# Sequence changes in a minibinder against CyaY

The target was the iron-sulfur cluster assembly protein CyaY from Gammaproteobacteria.

Target sequence: MTDSEYAQLADNTLFAIEEAVENCSVDIDYENNGGILTLTFANMSKIVINRQPPVQQLWVASKLGGFHFNYVAGQWVSDDKQATELFTVLSQLCSAQACEPVTLTSP

Starting binder sequence: SPLEDAAEVIEIILLMMREAVRYYLGPDAPEPKDDEERLRRIKTLIEVLANFFRQIVIVLENAEKALRRRKRR

Predicted structure:
């Protein structure tokens, strides 16, 4: 994947996350600063989602740990043994941080 | 507060940087087959860390802008 294709794909993905957060039933604040997307929950905890162009990845982290995603066959998939899709991981993290069920769906 | 928000985001970025070092050079990383592969991993790690540093600067700049807006009230 070219650097330009990565940049466009990553930016579109961050926008899709913003829309999913906007459309879910739980109050989650978000702020995107230069490709760093920060989610803030009612308990003031945060999830940071950022681009990593040198490795063409998206990185997702909180104080409890993090995930790295590769774009494989049209999906962002974690590079761990679970190989979990991005919005599935985000839904799990958001549910834990919000202390209630959160489902984020890709458009 | 903008400074407290920025500090928390920066803390998370620093944790990601620590994890990056462990991922590429830590004891659980696969053994590189030769010095060429070892060098590529070090160069990749440096590029990843440089990207994180740029992100920290952005976070600080945005906190500074937010503080200026509060002072103008």

All structures and the effects of all changes were computed predictions, not measurements.

## Trial 1: Leu15Ser, Ala20Val and Tyr24Phe

The starting binder received Leu15Ser, Ala20Val and Tyr24Phe, and its predicted hold on the target became far looser. Binder Leu15 had rested against target Lys63, whereas the short serine found no steady partner. Position 20 still met target Trp59, but position 24 lost its faint contact with target Val55. Poorer packing may have contributed, though no single change could be blamed. The starting design remained the running best.

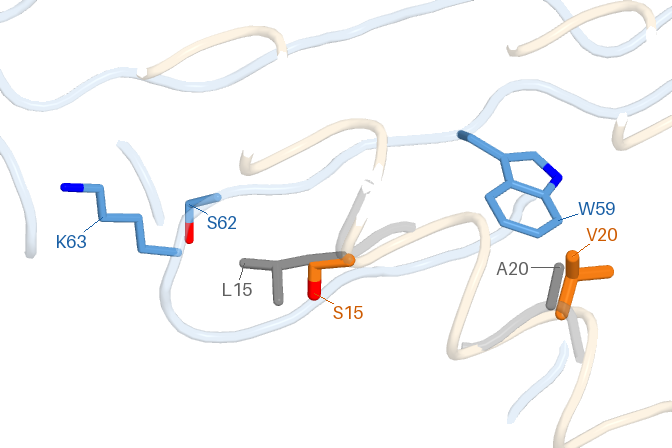
Ala20Val and Leu15Ser, with old side chains in gray, new ones in orange, and target Trp59, Ser62 and Lys63 in blue. Dashes in these pictures mark polar contacts in a single prediction; only those that persist from model to model count as bonds in the text.

## Trial 2: Leu15Met and Val59Ala

There was reason to expect that Leu15Met with Val59Ala would weaken binding. The methionine kept contact with target Lys63 and reached Gly65, while the alanine gave up a glancing contact with target Ile36. Binder Glu11, Ile12 and Met16 each lost some packing, suggesting that the first helix sat less snugly.

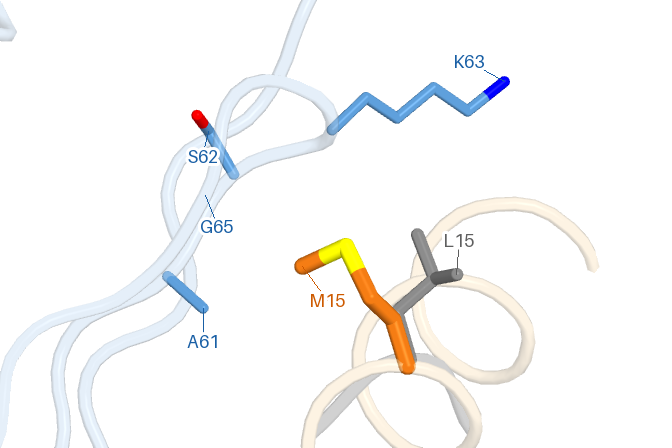
Leu15Met beside target Ala61, Ser62, Lys63 and Gly65.

## Trial 3: Glu11Met, Glu47Asp and Phe52Glu

The binder with Glu11Met, Glu47Asp and Phe52Glu was predicted to bind about as avidly as the running best. Binder Met11 touched target Lys63 without the former salt bridge, and binder Asp47 still met target Pro54. Binder Glu52 stayed against target Trp59 and formed hydrogen bonds to Asn50 and Gln52. Gains may have offset losses, but neither that salt bridge nor the phenylalanine ring appeared indispensable.

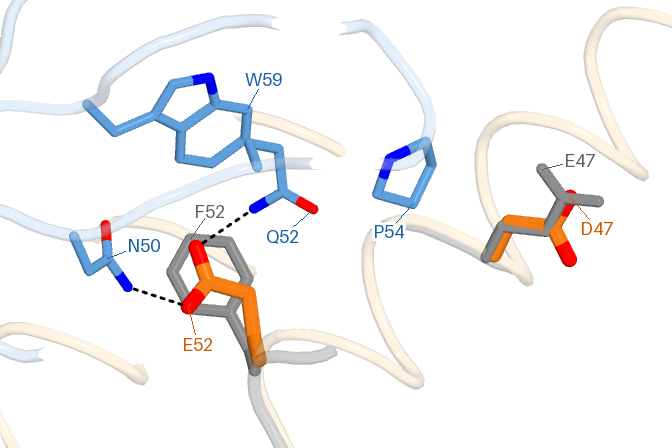
Phe52Glu and Glu47Asp with target Asn50, Gln52, Pro54 and Trp59.

## Trial 4: Leu15Gln, Met16Ile and Asn51Thr

Together, Leu15Gln, Met16Ile and Asn51Thr were predicted to be detrimental to binding. Binder Asn51 had hydrogen-bonded to target Gln52 and the backbone of Arg51. Threonine merely leaned on Gln52, perhaps because its hydroxyl lacked the amide's reach. Binder Ile16 also lost contact with target Val48, and binder Gln15 only grazed the target, so the cost may have been shared.

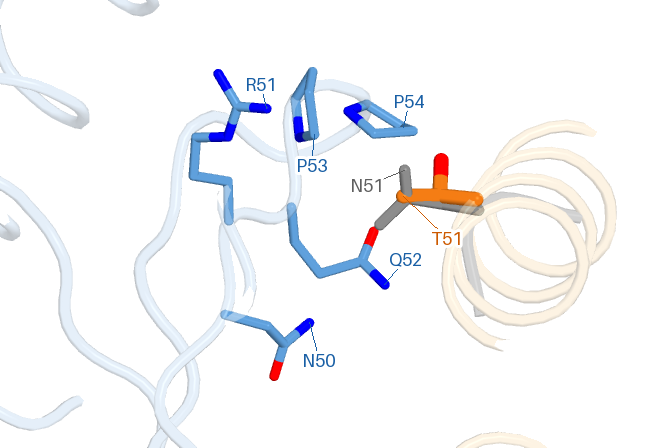
Asn51Thr beside target Arg51, Gln52 and Pro54.

## Trial 5: Ile12Ser, Phe52Thr and Ile58Met

With Ile12Ser, Phe52Thr and Ile58Met, the binder's predicted affinity fell sharply. Binder Ile12 had nestled among target Lys46, Val48, Ala61 and Ser62; serine offered only a hydrogen bond to the Ser62 backbone. Binder Thr52 bonded to target Gln52 but left Trp59, and binder Met58 lost target Asn33. The new hydrogen bonds apparently could not replace the lost nonpolar packing.

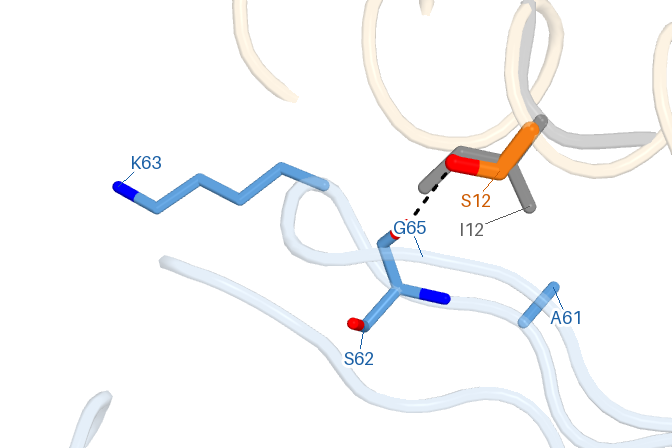
Ile12Ser near target Ala61, Ser62 and Lys63, with the old binder laid onto the new pose.

## Trial 6: Glu11Arg, Phe52Tyr and Ile58Leu

The changes Glu11Arg, Phe52Tyr and Ile58Leu left the modelled hold on the target far looser. Arginine placed a positive charge beside target Lys63, probably turning attraction into repulsion. Binder Tyr52 hydrogen-bonded to target Asn50 and Gln52, as glutamate had in trial 3, but lost contact with Trp59. Binder Leu58 kept target Asn33 and lost Ile36.

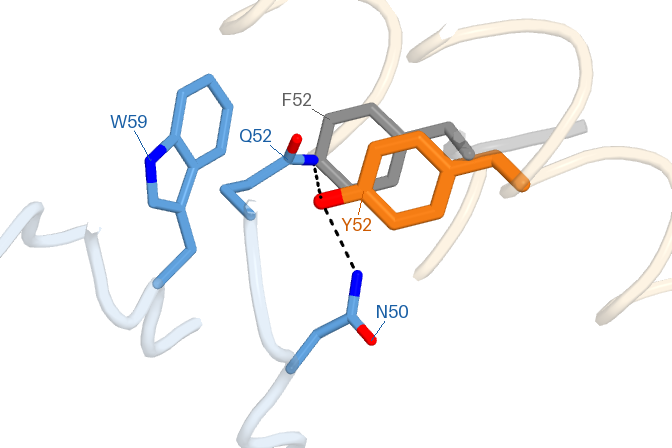
Phe52Tyr with target Asn50, Gln52 and Trp59.

## Trial 7: Glu8Trp and Asn62Phe

Glu8Trp with Asn62Phe was expected to make binding neither stronger nor weaker. The tryptophan spread across target Met44, Ser45, Lys46 and Lys63 at the cost of a salt bridge to Lys63. The phenylalanine lay against target Asn33 without the former hydrogen bond. Broader packing may have balanced the lost polar interactions.

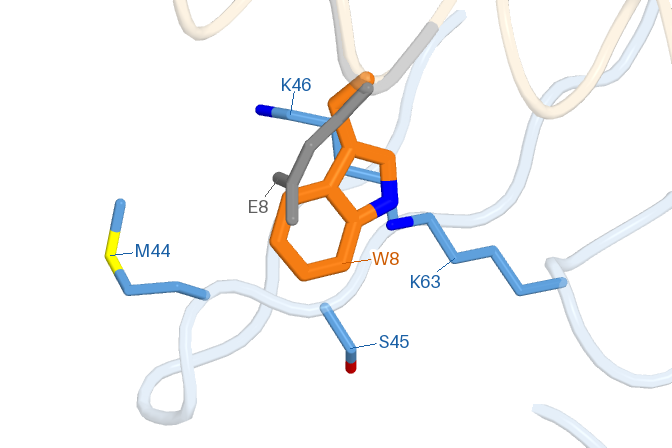
Glu8Trp beside target Met44, Ser45, Lys46 and Lys63.

## Trial 8: Glu19Asp and Lys43Arg

The binder with Glu19Asp and Lys43Arg was expected to bind about as well as the running best, still the starting design. Binder Glu19 had only brushed target Gly66 and His68, and aspartate made no lasting contact. Neither residue at position 43 engaged the target. Both changes preserved charge and presumably had little to disturb.

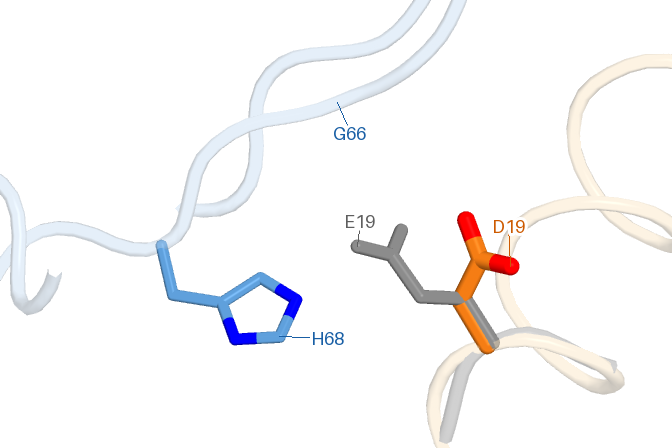
Glu19Asp with target Gly66 and His68.

## Trial 9: Met16Gln and Tyr23Arg

The variant with Met16Gln and Tyr23Arg was predicted to bind better. Glutamine, unbranched and similar in length to methionine, stayed against target Trp59 and Ala61, exchanging contact with target Val48 for a hydrogen bond to Asn50. Binder Tyr23 had hydrogen-bonded to target Asp79; arginine formed a salt bridge there and also lay against target His68, hydrogen-bonding to it. Either change could have improved the polar match. Both were carried forward in the new running best.

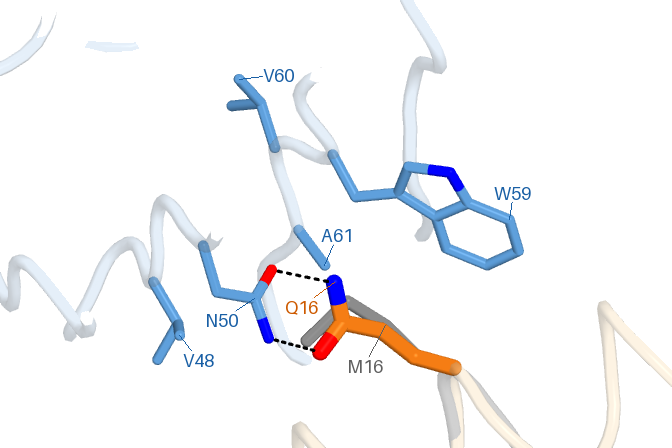
Met16Gln among target Val48, Asn50, Trp59 and Ala61.

## Trial 10: Glu8Asp and Glu11Asp

Relative to the new running best, Glu8Asp and Glu11Asp were computed to be neutral for binding. Both shorter side chains retained salt bridges to target Lys63, whose flexibility may have accommodated either length. The pair was not kept.

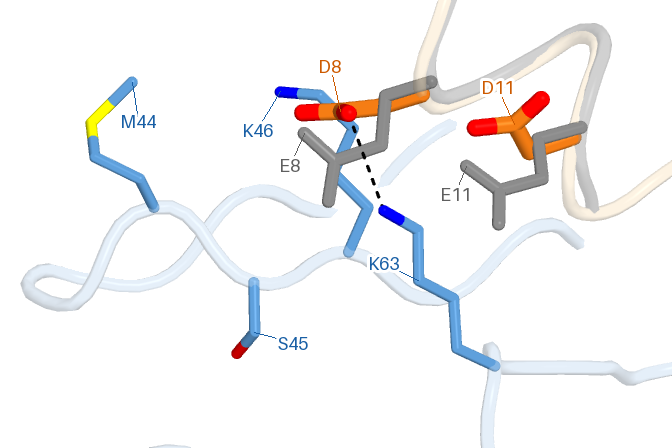
Glu8Asp and Glu11Asp near target Lys46 and Lys63.

## Trial 11: Ile13Leu, Leu15Asn and Arg23Lys

When the binder carried Ile13Leu, Leu15Asn and Arg23Lys, its predicted affinity held steady. Lysine preserved the hydrogen bond to target His68 and the salt bridge to Asp79, suggesting that either long cation could serve. Binder Leu13 remained peripheral. Binder Asn15 scarcely reached target Lys63, so lost packing at position 15 did not by itself explain the earlier setbacks. The running best was unchanged.

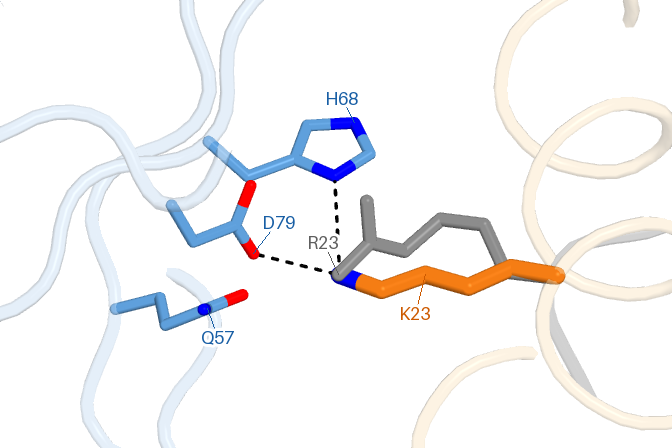
Arg23Lys with target Gln57, His68 and Asp79.

## Trial 12: Glu8Asp, Val48Ile and Phe52Leu

The binder received Glu8Asp, Val48Ile and Phe52Leu, and its predicted hold tightened. Binder Asp8 added a salt bridge to target Lys46 while keeping the one to Lys63. Binder Val48 had touched target Gln52 and Pro54; isoleucine covered Gln52, Val55 and Trp59, though a backbone hydrogen bond to Gln52 disappeared. Binder Leu52 left target Gln52 but stayed on Trp59. The aliphatic pair may have fitted the tryptophan better, although no change was tested alone. All three entered the running best.

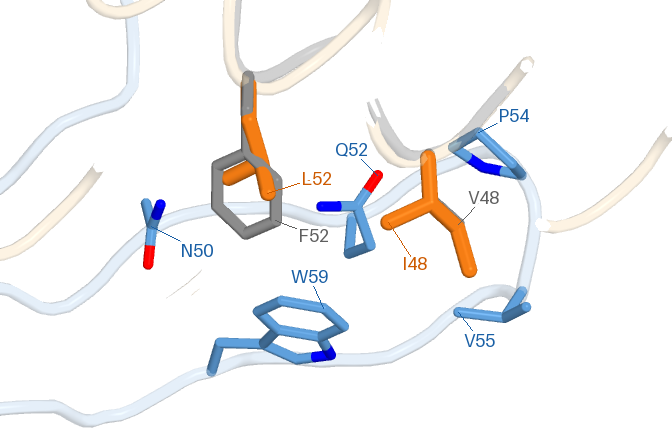
Val48Ile and Phe52Leu with target Gln52, Pro54, Val55 and Trp59.

## Trial 13: Gln16Arg and Leu52Tyr

There was reason to expect much weaker binding from Gln16Arg with Leu52Tyr. The arginine lost glutamine's contacts with target Asn50 and Trp59, reaching instead to Gly65 and the backbone of Ser62. The tyrosine still met target Trp59, but binder Asp8 lost its salt bridge to target Lys46. The larger side chains may have crowded the center of the interface.

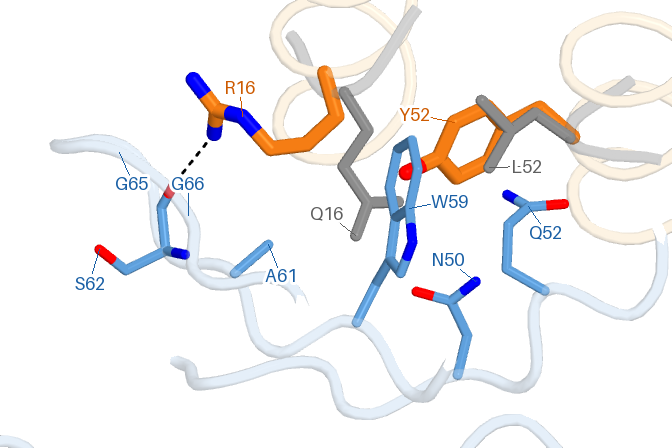
Gln16Arg and Leu52Tyr among target Asn50, Trp59, Ser62 and Gly65.

## Trial 14: Glu31Pro, Arg38Leu and Ile48Val

The binder with Glu31Pro, Arg38Leu and Ile48Val was predicted to bind about as avidly as the running best, which it did not replace. Binder positions 31, in the loop, and 38, in the second helix, had no steady target partner before or after. Valine met target Gln52, Val55 and Trp59 just as isoleucine had.

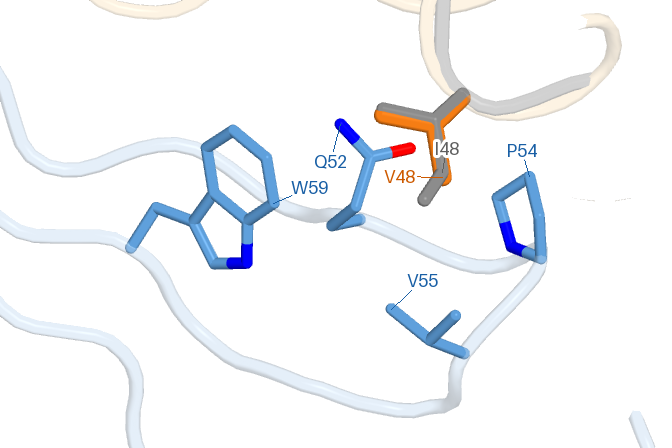
Ile48Val beside target Gln52, Val55 and Trp59.

## Trial 15: Asp34Ser and Ile48Val

For the variant with Asp34Ser and Ile48Val, modelled binding was about the same, and the running best stood. Binder loop position 34 stayed out of the interface. Valine kept target Gln52 and Trp59 while trading Val55 for Pro54. With trial 14, this suggested that isoleucine's extra carbon was not the main source of the gain in trial 12.

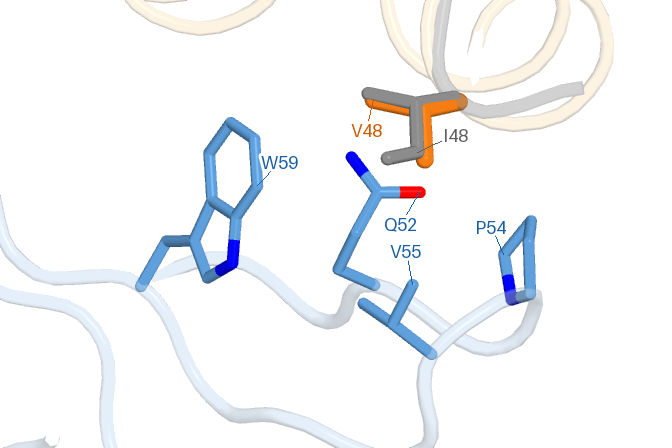
Ile48Val with target Gln52, Pro54, Val55 and Trp59.

## Trial 16: Tyr24Trp, Glu47Arg and Ile48Arg

Tyr24Trp, Glu47Arg and Ile48Arg were together predicted to be highly detrimental to binding. Binder Trp24 lost only a faint contact with target Val55. Binder Arg47 still touched target Pro54, and binder Arg48 lay along target Gln52, Pro54, Val55 and Trp59. The contacts alone did not explain the decline, though holding charged groups against this largely nonpolar patch may have been costly.

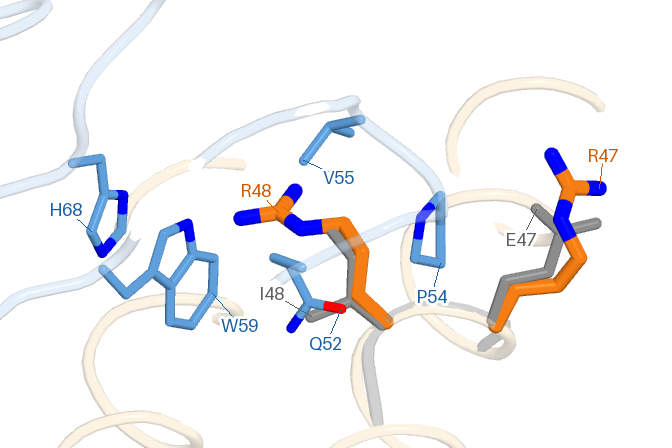
Ile48Arg and Glu47Arg near target Gln52, Pro54, Val55 and Trp59.

## Trial 17: Ala20Tyr, Arg23Leu and Ile48Pro

With Ala20Tyr, Arg23Leu and Ile48Pro, the binder's computed affinity fell. The tyrosine gained packing against target Trp59, but leucine could form neither the salt bridge to target Asp79 nor the hydrogen bond to His68. Proline lost target Val55 and Trp59 and, lacking a backbone amide hydrogen, may also have strained the second helix.

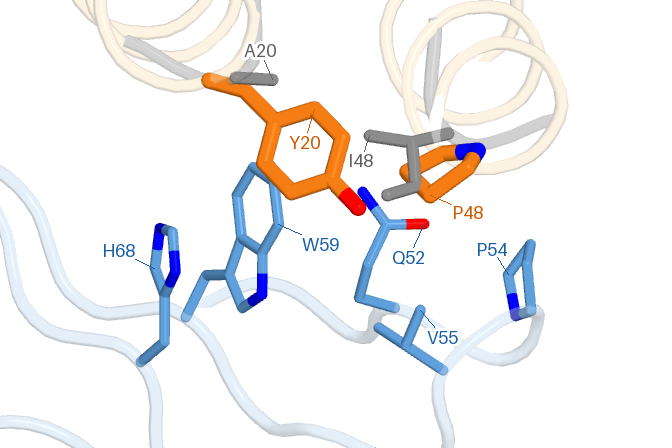
Ile48Pro and Ala20Tyr with target Gln52, Val55, Trp59 and His68.

## Trial 18: Gln16Tyr and Gln55Asn

The changes Gln16Tyr and Gln55Asn made the predicted hold far looser. The tyrosine hydrogen-bonded to the target backbone at Val48 and from Trp59 to Ala61, but gave up the bond to Asn50. Binder Gln55 had hydrogen-bonded to target Asn50 and the Arg51 backbone; the shorter asparagine only touched Ile36. Loss of the network around target Asn50 was a plausible cause, and both changes were discarded.

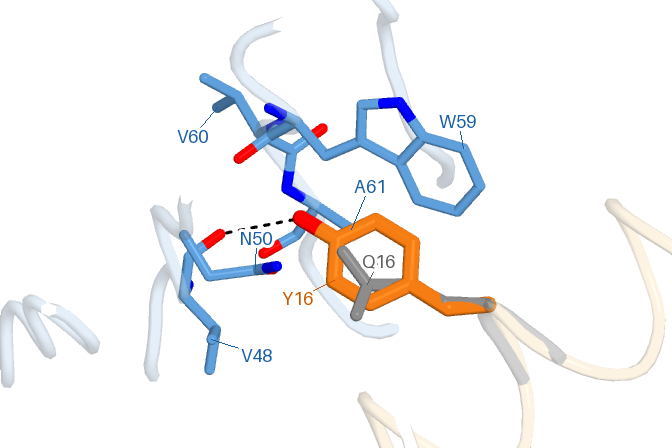
Gln16Tyr among target Val48, Asn50, Trp59, Val60 and Ala61.

## The final design and what CyaY favored

The best design came from trial 12 and carried Glu8Asp, Met16Gln, Tyr23Arg, Val48Ile and Phe52Leu. It was predicted to bind far better than the start, with a confidently modelled interface.

Final binder sequence: SPLEDAADVIEIILLQMREAVRRYLGPDAPEPKDDEERLRRIKTLIEILANLFRQIVIVLENAEKALRRRKRR

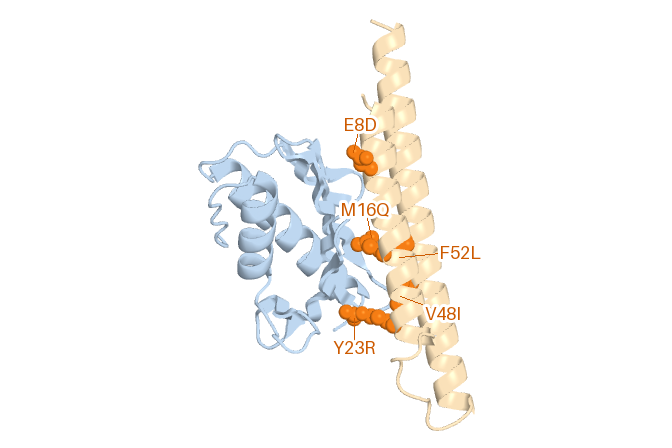
The final complex, with the target in pale blue, the binder in pale orange and side chains that differ from the start as orange spheres.

The predictions favored a compact nonpolar center: binder Ile12 against target Val48 and Ala61, with isoleucine or valine at binder position 48 and leucine at 52 against target Trp59. Beside it, they favored amides, with binder Gln16 and Gln55 bonding to target Asn50, and binder Asn51 to target Gln52 and the Arg51 backbone. They also favored complementary charges: arginine or lysine at binder position 23 for target His68 and Asp79, and acids at 8 and 11 near target Lys46 and Lys63, although uncharged replacements for those acids were tolerated.

Predicted binding suffered in designs with serine at binder position 12, shorter side chains at 51 or 55, arginine at 11, 16, 47 or 48, tyrosine at 16 or 52, leucine at 23 or proline at 48. Each came with other changes, so these were warnings drawn from combinations rather than separately established costs.